# Shaping a minibinder against an MD-2-related lipid-recognition protein

A tyrosine at the end of a strand is the landmark of this binding site. Just after it comes a turn carrying two isoleucines, and nearby runs a loop containing aspartate, proline and serine. The target is an MD-2-related lipid-recognition domain-containing protein from Streptomycetaceae, possibly a single domain of it, and the binder is a 73-residue miniprotein. All structures and outcomes here are computed, and none has been checked by experiment.

Target sequence: MAITWTNAGSSDHLKVSDVSFDPQTPVKGKDLTVTLTGTLNTDVTSGEARSTLKYGIITVLKQNEPLDAAAAGPYAPQIVIPIPADSPSGSYMGSVGLTDQNDQEIACINLSLSLS

Starting binder: DIILDVDKEPENEVKIDDDGDKYSVLKFRYKDKDGDTITARKKFYEDDDVEFDGNELRFKNEDGDSVTLRFNN

Folding the sequences together gives this model.
């Protein structure tokens, strides 16, 4: 089943034009790479990428990774979500939130996916 | 201290109860001690005492016993 996403951001520095996934269909044991493509309206000197994944309403992953600096303009950060091979089948809900050096929101998206 | 080895392809679904509170329903199968396949359903709310660690889901049943579901797909 295809991964779906919605923009959950408010007053974002990254104007997201597309979100893409590799693999396009999630696979147990294969990392899921999420690419947010868009345009930054300001320079980012540092920041954090926060990812969550829930099995139903139960949190199964929380991760926090640093963001590299990026100049205003075209920007397509990638976030890697590990999917263990022994993950249970079923519905998953995810969230990817990016914040800058001032803890201001760069982007926020929600994901919906299934593993089988 | 109950450990259940969950057969492949459990299902979960997020629902909203009559009061507007979200919960998930986990449908899973396991083999009992006689080798029979048992189908079970378990409801979880966000404030329930439940943990997911690795491939294991732990909660307490109505009798207060710790139950561990092991997912090994």
């Amino acid at each position: 089943m295809a991964i779906t996403w919605t923009n959950a951001g408010s007053s974002d520095h990254l104007k997201v034009s597309d979100v893409s996934f590799d693999p396009q269909t999630p696979v147990k044991g294969k990392d899921l790479t999420v690419t947010l493509t868009g345009t930054l309206n300001t320079d980012v000197t540092s920041g954090e990428a926060r990812s969550t994944l829930k099995y139903g309403i139960i949190t199964v992953l929380k991760q926090n990774e640093p963001l590299d600096a990026a100049a205003a303009g075209p920007y397509a950060p990638q976030i890697v979500i590990p999917i263990p091979a022994d993950s249970p089948s079923g519905s998953y809900m995810g969230s990817v939130g990016l914040t800058d050096q001032n803890d201001q929101e760069i982007a926020c998206i929600n994901l919906s996916l299934s593993l089988s | 201290d109950i450990i259940l080895d969950v057969d492949k392809e459990p299902e979960n679904e997020v629902k909203i109860d009559d009061d507007g509170d979200k919960y998930s329903v986990l449908k899973f199968r396991y083999k009992d001690k006689d080798g029979d396949t048992i189908t079970a359903r378990k409801k979880f709310y966000e404030d329930d005492d439940v943990e997911f660690d690795g491939n294991e889901l732990r909660f307490k049943n109505e009798d207060g016993d710790s139950v561990t579901l092991r997912f090994n797909n």

At the start, the binder's Asn12 and Leu26 lie against that tyrosine, the target's Tyr55. Binder residues Val14, Ser24, Phe44, Glu46, Val50 and Leu57 line the target's Gly56–Ile57–Ile58 turn, while the binder's Pro10, Phe52 and Phe71 meet its Pro88.

Each step mutates the binder and compares the result with the working design, meaning the best one so far.

## Step 1: S24M

What happens when methionine replaces the binder's Ser24, a strand residue that touches only the target's Gly56?

Prediction: The variant outperforms the start in silico and becomes the working design. Met24 reaches across the target's Tyr55, Gly56, Ile57 and Ile58, and its long, flexible side chain probably covers nonpolar surface that serine leaves open. Elsewhere, the backbone of binder Lys8 gains a hydrogen bond to target Ser89, and binder Lys22 meets target Ile57.

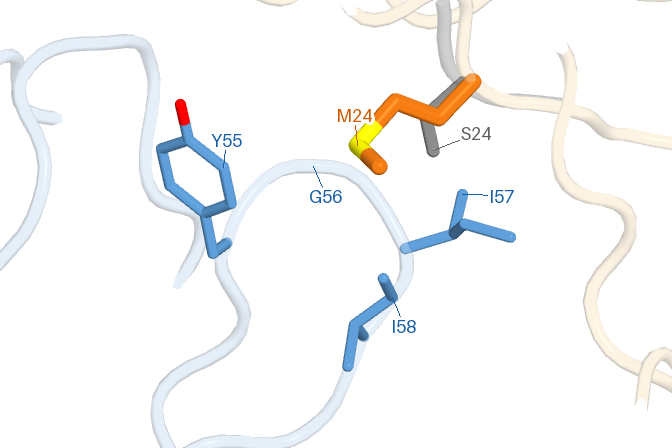
S24M beside the target's Tyr55, Gly56, Ile57 and Ile58, with the old side chain in gray, the new one in orange and target residues in blue. Here and below, any dashes link polar atoms that lie close in one sampled model; the description keeps to bonds found in a majority of the models.

## Step 2: N73W

The binder's last residue, Asn73, hydrogen-bonds to the target's Lys28. How does tryptophan fare there?

Prediction: It underperforms in silico. Trp73 finds no lasting contact with the target, so a polar link seems to be given up for nothing.

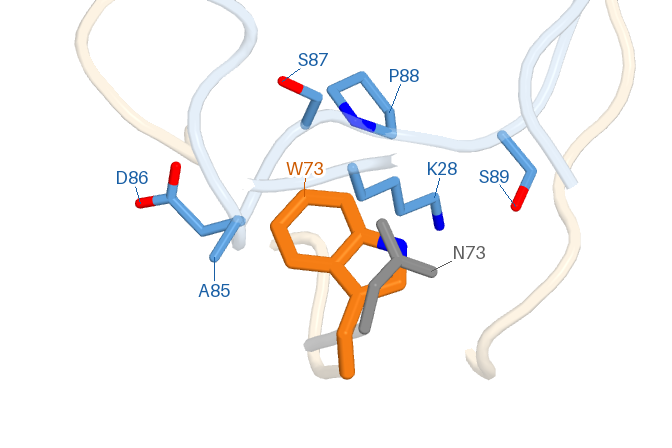
N73W with the target's Lys28 and residues Ala85 to Ser89.

## Step 3: D53L

Asp53, on a binder strand, has no regular contact with the target. Does making it leucine matter?

Prediction: The two designs are about level. Leu53 also stays clear of the target, which likely explains why removing the charge has so little effect. The mutation is set aside.

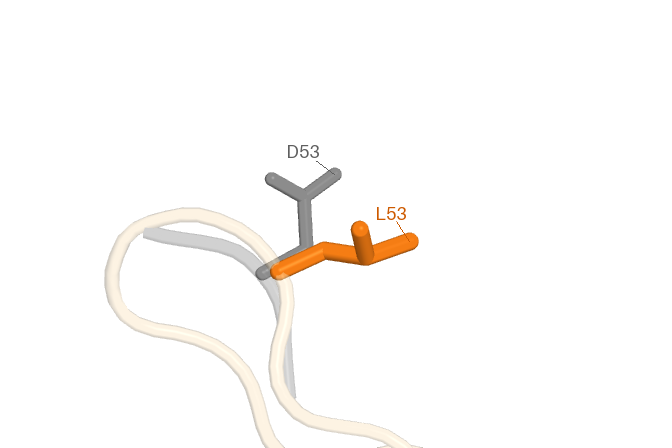
D53L, with no target residue near enough to show.

## Step 4: D21N

What about asparagine for the binder's Asp21, another strand residue outside the interface?

Prediction: There is no appreciable change. Asn21 has much the same shape and forms no stable target contact either, and the working design keeps aspartate.

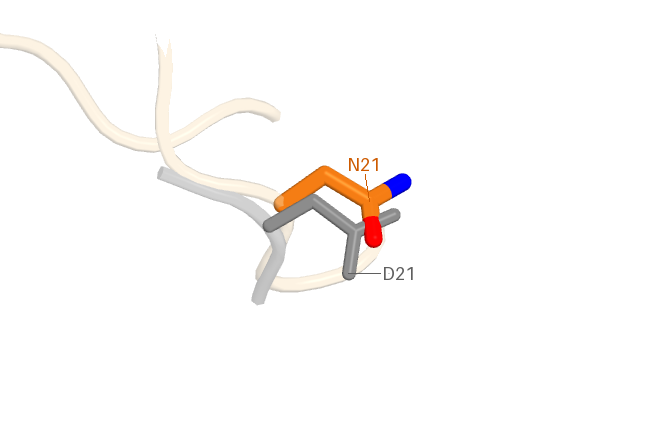
D21N, with no target residue in range.

## Step 5: E46W

Glu46, in a binder loop, rests against the target's Ile57. What does a large aromatic ring do in its place?

Prediction: This design underperforms in silico. Trp46 touches the target's Lys54 as well as Ile57, so a lack of contact is not the explanation. A carboxylate may simply be the better neighbour for that lysine.

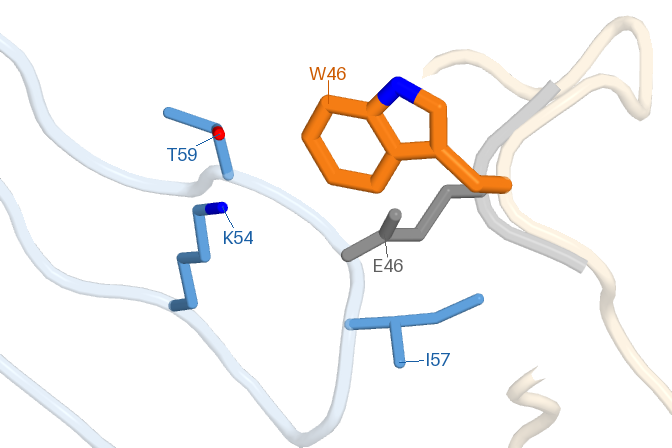
E46W near the target's Lys54, Ile57 and Thr59.

## Step 6: P10K and E11W

In the working design, binder Pro10 sits against target Ser89, and binder Glu11 grazes target Tyr55. What follows if they become lysine and tryptophan?

Prediction: The pair underperforms by a wide margin in silico, and the binder can no longer be placed reliably on the target. Two bulky side chains may crowd this edge of the site, but neither can be blamed individually.

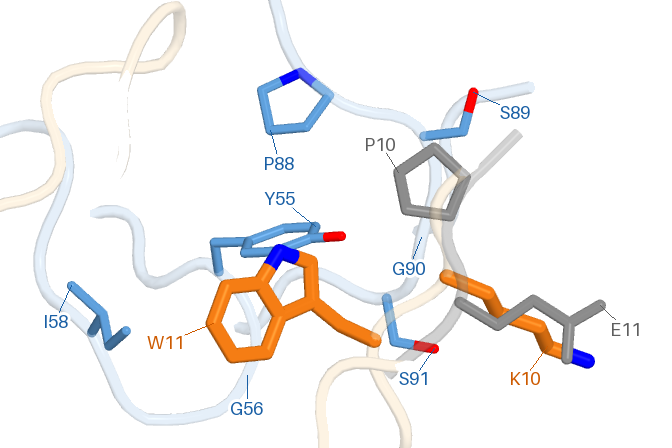
P10K and E11W, overlaid on the earlier pose, with the target's Tyr55, Gly56, Ile58 and Pro88 to Ser91.

## Step 7: N55H

The binder's loop residue Asn55 lies against the target's Asp86. How does histidine compare?

Prediction: Histidine underperforms asparagine in silico. It keeps the contact and adds a hydrogen bond to Asp86, while binder Lys8 loses its backbone bond to target Ser89. These changes do not clearly explain the result, but they show that a new hydrogen bond is no guarantee of improvement.

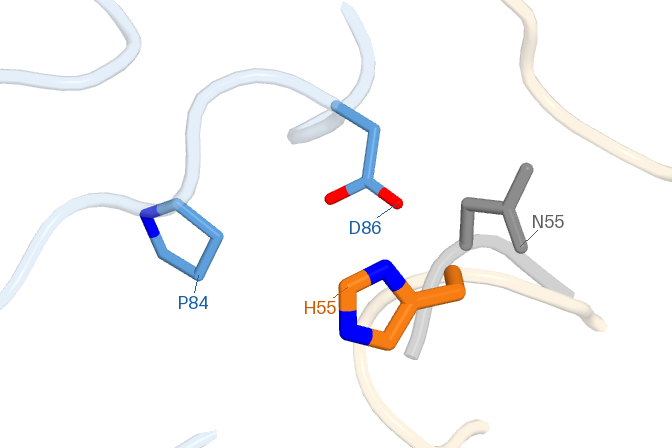
N55H beside the target's Pro84 and Asp86.

## Step 8: D65K

Asp65 sits on a binder strand with no steady reach to the target. What does reversing its charge do?

Prediction: The variant roughly ties with the working design and is not kept. Lys65 stays out of the interface too. The bond from binder Lys8 to target Ser89 disappears here as well, so its loss alone is unlikely to explain step 7.

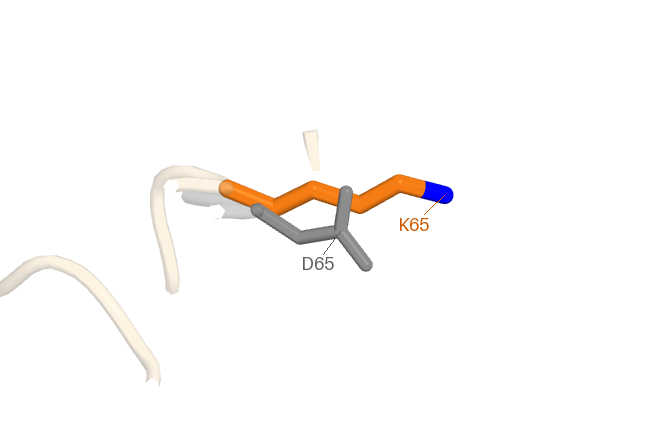
D65K, with no target residue close enough to draw.

## Step 9: P10A and D53L

What if the binder's Pro10, next to the target's Ser89, becomes alanine while the non-contacting Asp53 becomes leucine?

Prediction: Together they outperform the working design in silico, and both are carried forward. The backbone of Ala10 now hydrogen-bonds to target Ser89. Binder Lys8 adds a backbone-to-backbone bond with that serine and touches target Asp86.

Leu53 still contacts nothing on the target and was neutral alone, so P10A is the likelier cause. Unlike proline, alanine has a backbone NH and leaves the loop freer to adjust. Lysine offers these too, but in step 6 it came with extra bulk and a neighbouring tryptophan.

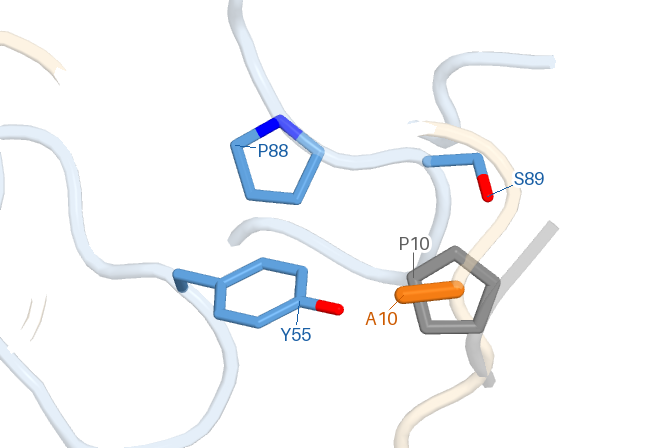
P10A with the target's Tyr55, Pro88 and Ser89.

## Step 10: K8I

The binder's Lys8 now touches the target's Asp86 and bonds through its backbone to the target's Lys28 and Ser89. What is the effect of isoleucine here?

Prediction: The mutant underperforms in silico. Ile8 only brushes the target's Tyr55 and Ser89, and binder Ala10 loses its bond to Ser89. A branched, uncharged side chain may change how the loop lies, so even backbone contacts can depend on the side chain.

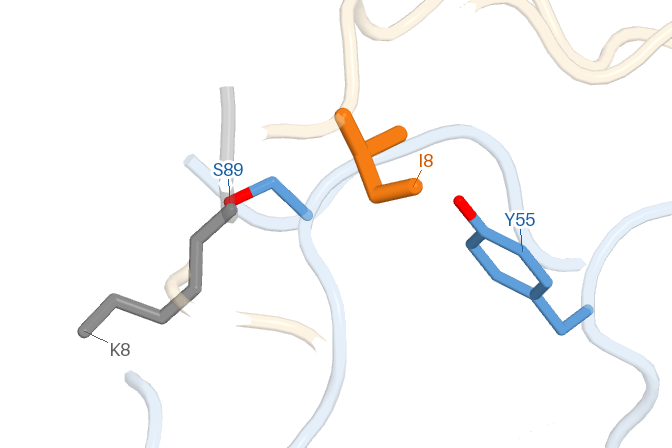
K8I near the target's Tyr55 and Ser89, with the old binder overlaid on the new pose.

## Step 11: E9Q and M24L

Binder Glu9 skims the target's Lys28, Ser89 and Ser116, while binder Met24 spans target Tyr55 to Ile58. How do glutamine and leucine, respectively, compare?

Prediction: The result is essentially a draw, and neither mutation is adopted. Gln9 hydrogen-bonds to target Ser89 as binder Ala10 lets go of it. Leu24 holds the target's two isoleucines but misses Tyr55 and Gly56. Both mutations could be neutral, or their effects could cancel.

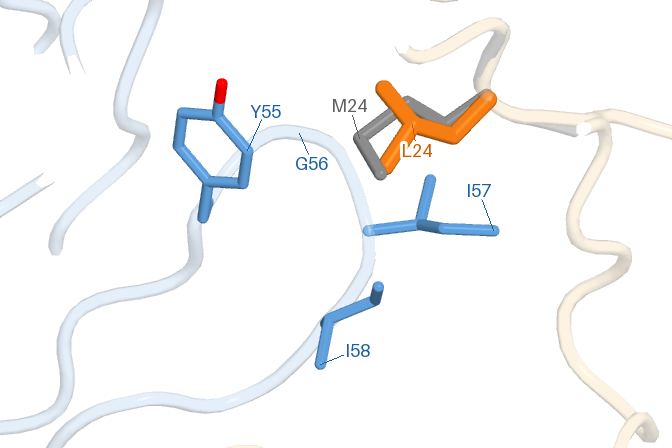
M24L against the target's Tyr55, Gly56, Ile57 and Ile58.

## Step 12: V14A

The binder's strand residue Val14 nestles against the target's Gly56 and Ile57. What happens when it is trimmed to alanine?

Prediction: In silico, the smaller residue underperforms heavily. Ala14 retains Gly56 but no longer reaches Ile57, and binder Lys8 and Ala10 lose contacts with the target's Asp86 and Ser89, respectively. Valine's methyl groups probably brace the binder against the turn, and its preference for strands may help too.

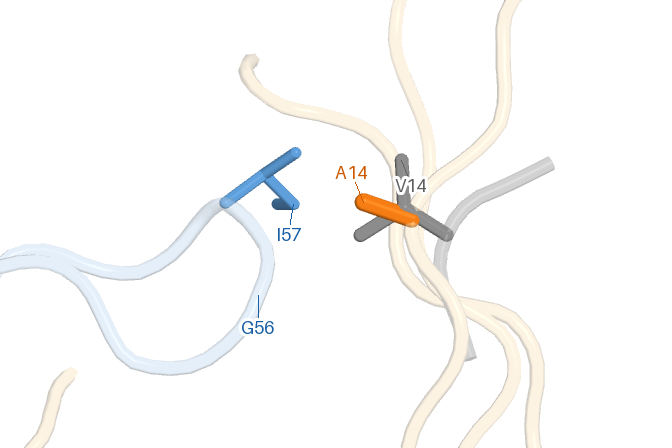
V14A beside the target's Gly56 and Ile57.

## Step 13: K22Y

Lys22, on a binder strand, also leans on the target's Ile57. How does tyrosine do?

Prediction: It underperforms in silico. Tyr22 hardly reaches Ile57, and binder Asn12 loses touch with target Gly90. Lysine's flexible hydrocarbon stem may follow the isoleucine more closely than a rigid ring can.

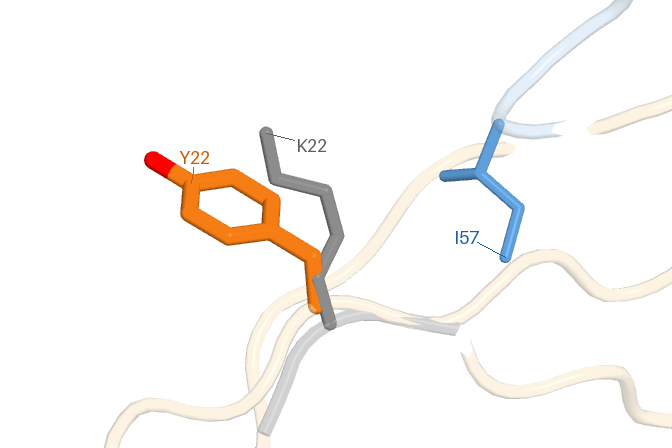
K22Y next to the target's Ile57.

## Step 14: E9D and E51V

Binder Glu9 lightly touches the target's Lys28, Ser89 and Ser116, and binder Glu51 just reaches target Ile58. What comes of changing them to aspartate and valine?

Prediction: The double mutant sharply underperforms in silico. Neither new residue keeps a target contact, and binder Lys8 and Ala10 lose backbone bonds to target Ser89. Shortening residue 9 may unsettle that loop, though its share cannot be separated from that of E51V.

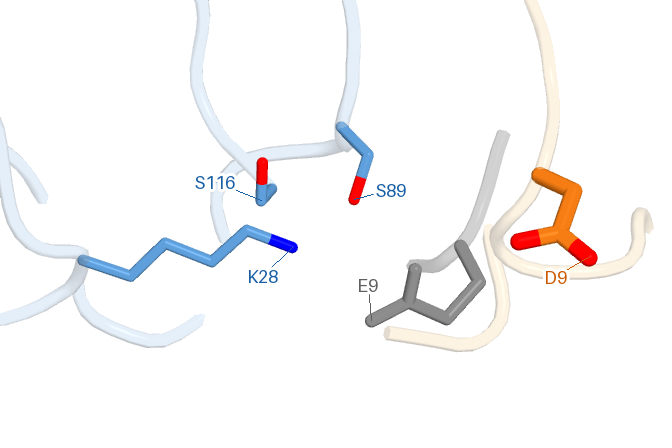
E9D with the target's Lys28, Ser89 and Ser116.

## Step 15: E9D and E46T

What if the same change at the binder's lightly engaged Glu9 is paired with threonine for Glu46, which rests on the target's Ile57?

Prediction: This combination underperforms in silico, though less severely. Thr46 still meets Ile57, and Asp9 grazes target Ser89. Binder Ala10 again loses its bond to that serine, and binder Met24 slips off target Tyr55. Suspicion falls on the shared E9D, but it is never tested alone, and losing the charge at position 46 may also matter.

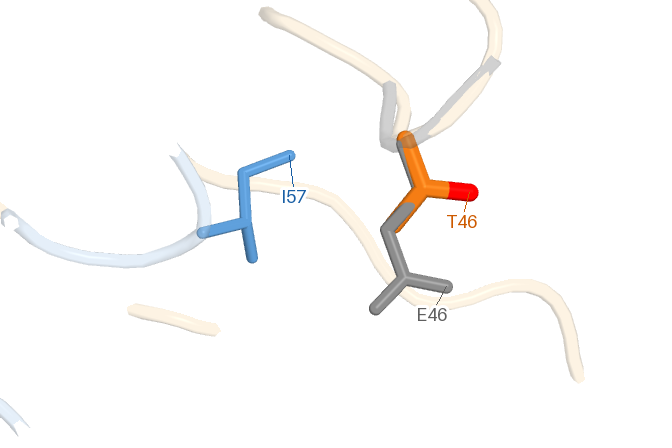
E46T beside the target's Ile57.

## Step 16: F71R

Phe71, in a loop near the binder's end, lies on the target's Pro88. What does arginine do there?

Prediction: Arginine underperforms by a large margin in silico. It forms a salt bridge with target Asp86, but the binder shifts, picking up target Thr59 while binder Lys8 loses its hold on target Asp86 and Ser89. Aromatic rings pack well against proline, and the new charge pair apparently cannot replace that fit.

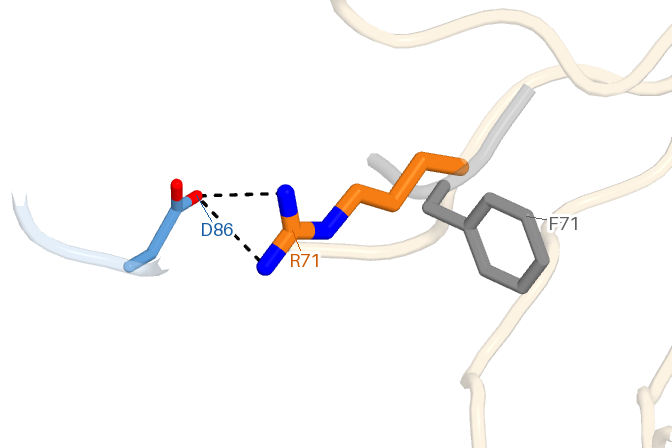
F71R with the target's Asp86, the old binder overlaid on the new pose.

## Step 17: F52L

The binder's strand residue Phe52 contacts the target's Val60 and Pro88. What changes with leucine?

Prediction: Leucine outperforms phenylalanine in silico and enters the working design. Leu52 keeps both contacts and adds target Tyr55 as the binder settles into a different position. Binder Phe71 now also reaches Tyr55, binder Val14 meets target Met93, and binder Glu46 forms a salt bridge with target Lys54.

The smaller nonpolar side chain probably lets the surfaces fit more closely. The gain comes even though binder Lys8 gives up its links to target Asp86 and Ser89.

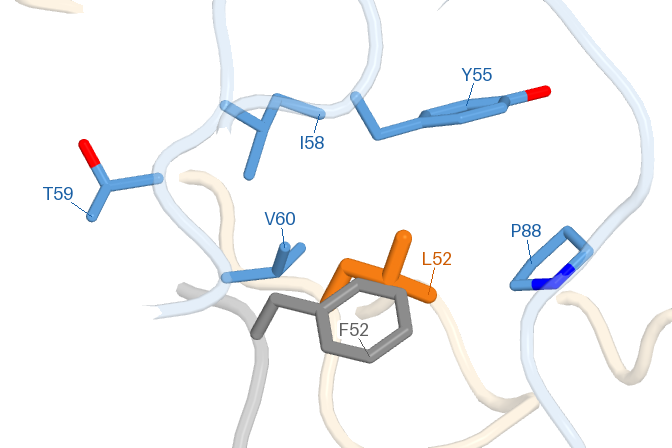
F52L among the target's Tyr55, Ile58, Thr59, Val60 and Pro88.

## Step 18: F71N

With the binder's Phe71 now against both Tyr55 and Pro88 of the target, how does asparagine fare in its place?

Prediction: The variant underperforms badly in silico. Asn71 makes no lasting contact, the binder again shifts toward target Thr59, and binder Asn12 loses the target's Gly90 and Ser91. Two different polar replacements give a similar shift, suggesting that the phenyl ring holds the binder in register.

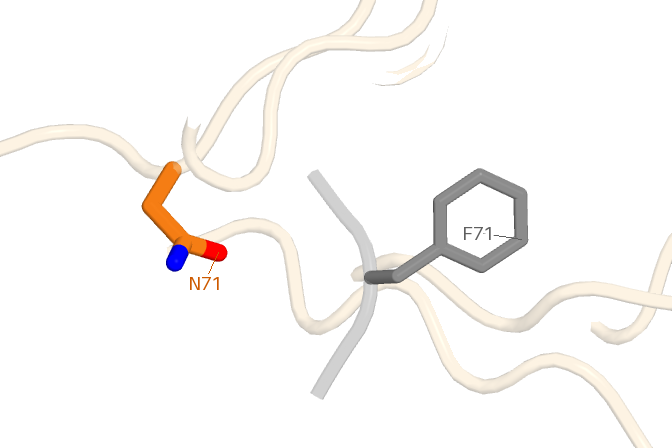
F71N, with the old binder overlaid on the new pose and no target residue near enough to show.

## The resulting design

The best design is the one from step 17, carrying P10A, S24M, F52L and D53L. It far outperforms the start in silico, and its interface is predicted with confidence.

Final binder: DIILDVDKEAENEVKIDDDGDKYMVLKFRYKDKDGDTITARKKFYEDDDVELLGNELRFKNEDGDSVTLRFNN

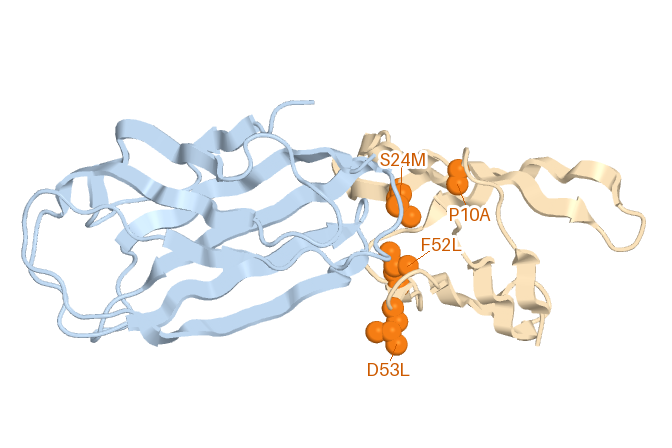
The whole final complex, with the target in pale blue, the binder in pale orange and the side chains that differ from the start as orange spheres.

## What this target wants

The predictions favor well-fitted nonpolar side chains around the target's Tyr55, Ile57, Ile58 and Pro88. On the binder, that means the phenyl ring at position 71, valine rather than alanine at 14, and leucine rather than phenylalanine at 52. Position 24 favors a long nonpolar residue such as methionine, with leucine a possible alternative. Binder Leu26, Val50 and Leu57 complete the patch, although they were never varied.

Polar contacts line the rim. Binder Glu46 pairs with target Lys54, binder Asn73 bonds to target Lys28 and Ser89, and the untested binder Asn12 bonds to the backbone of target Ser91. Alanine appears to suit binder position 10, and lysine is preferred to the alternatives tried at 8 and 22.

The predictions argue against polar residues at binder position 71, bulky aromatics at 22, 46 or 73, histidine at 55, and enlarging 10 and 11 together. Aspartate at 9 is suspect, while the changes tried at 21, 53 and 65, away from the target, make little difference alone. A new hydrogen bond or salt bridge is not expected to strengthen binding if it costs the fit of the nonpolar patch.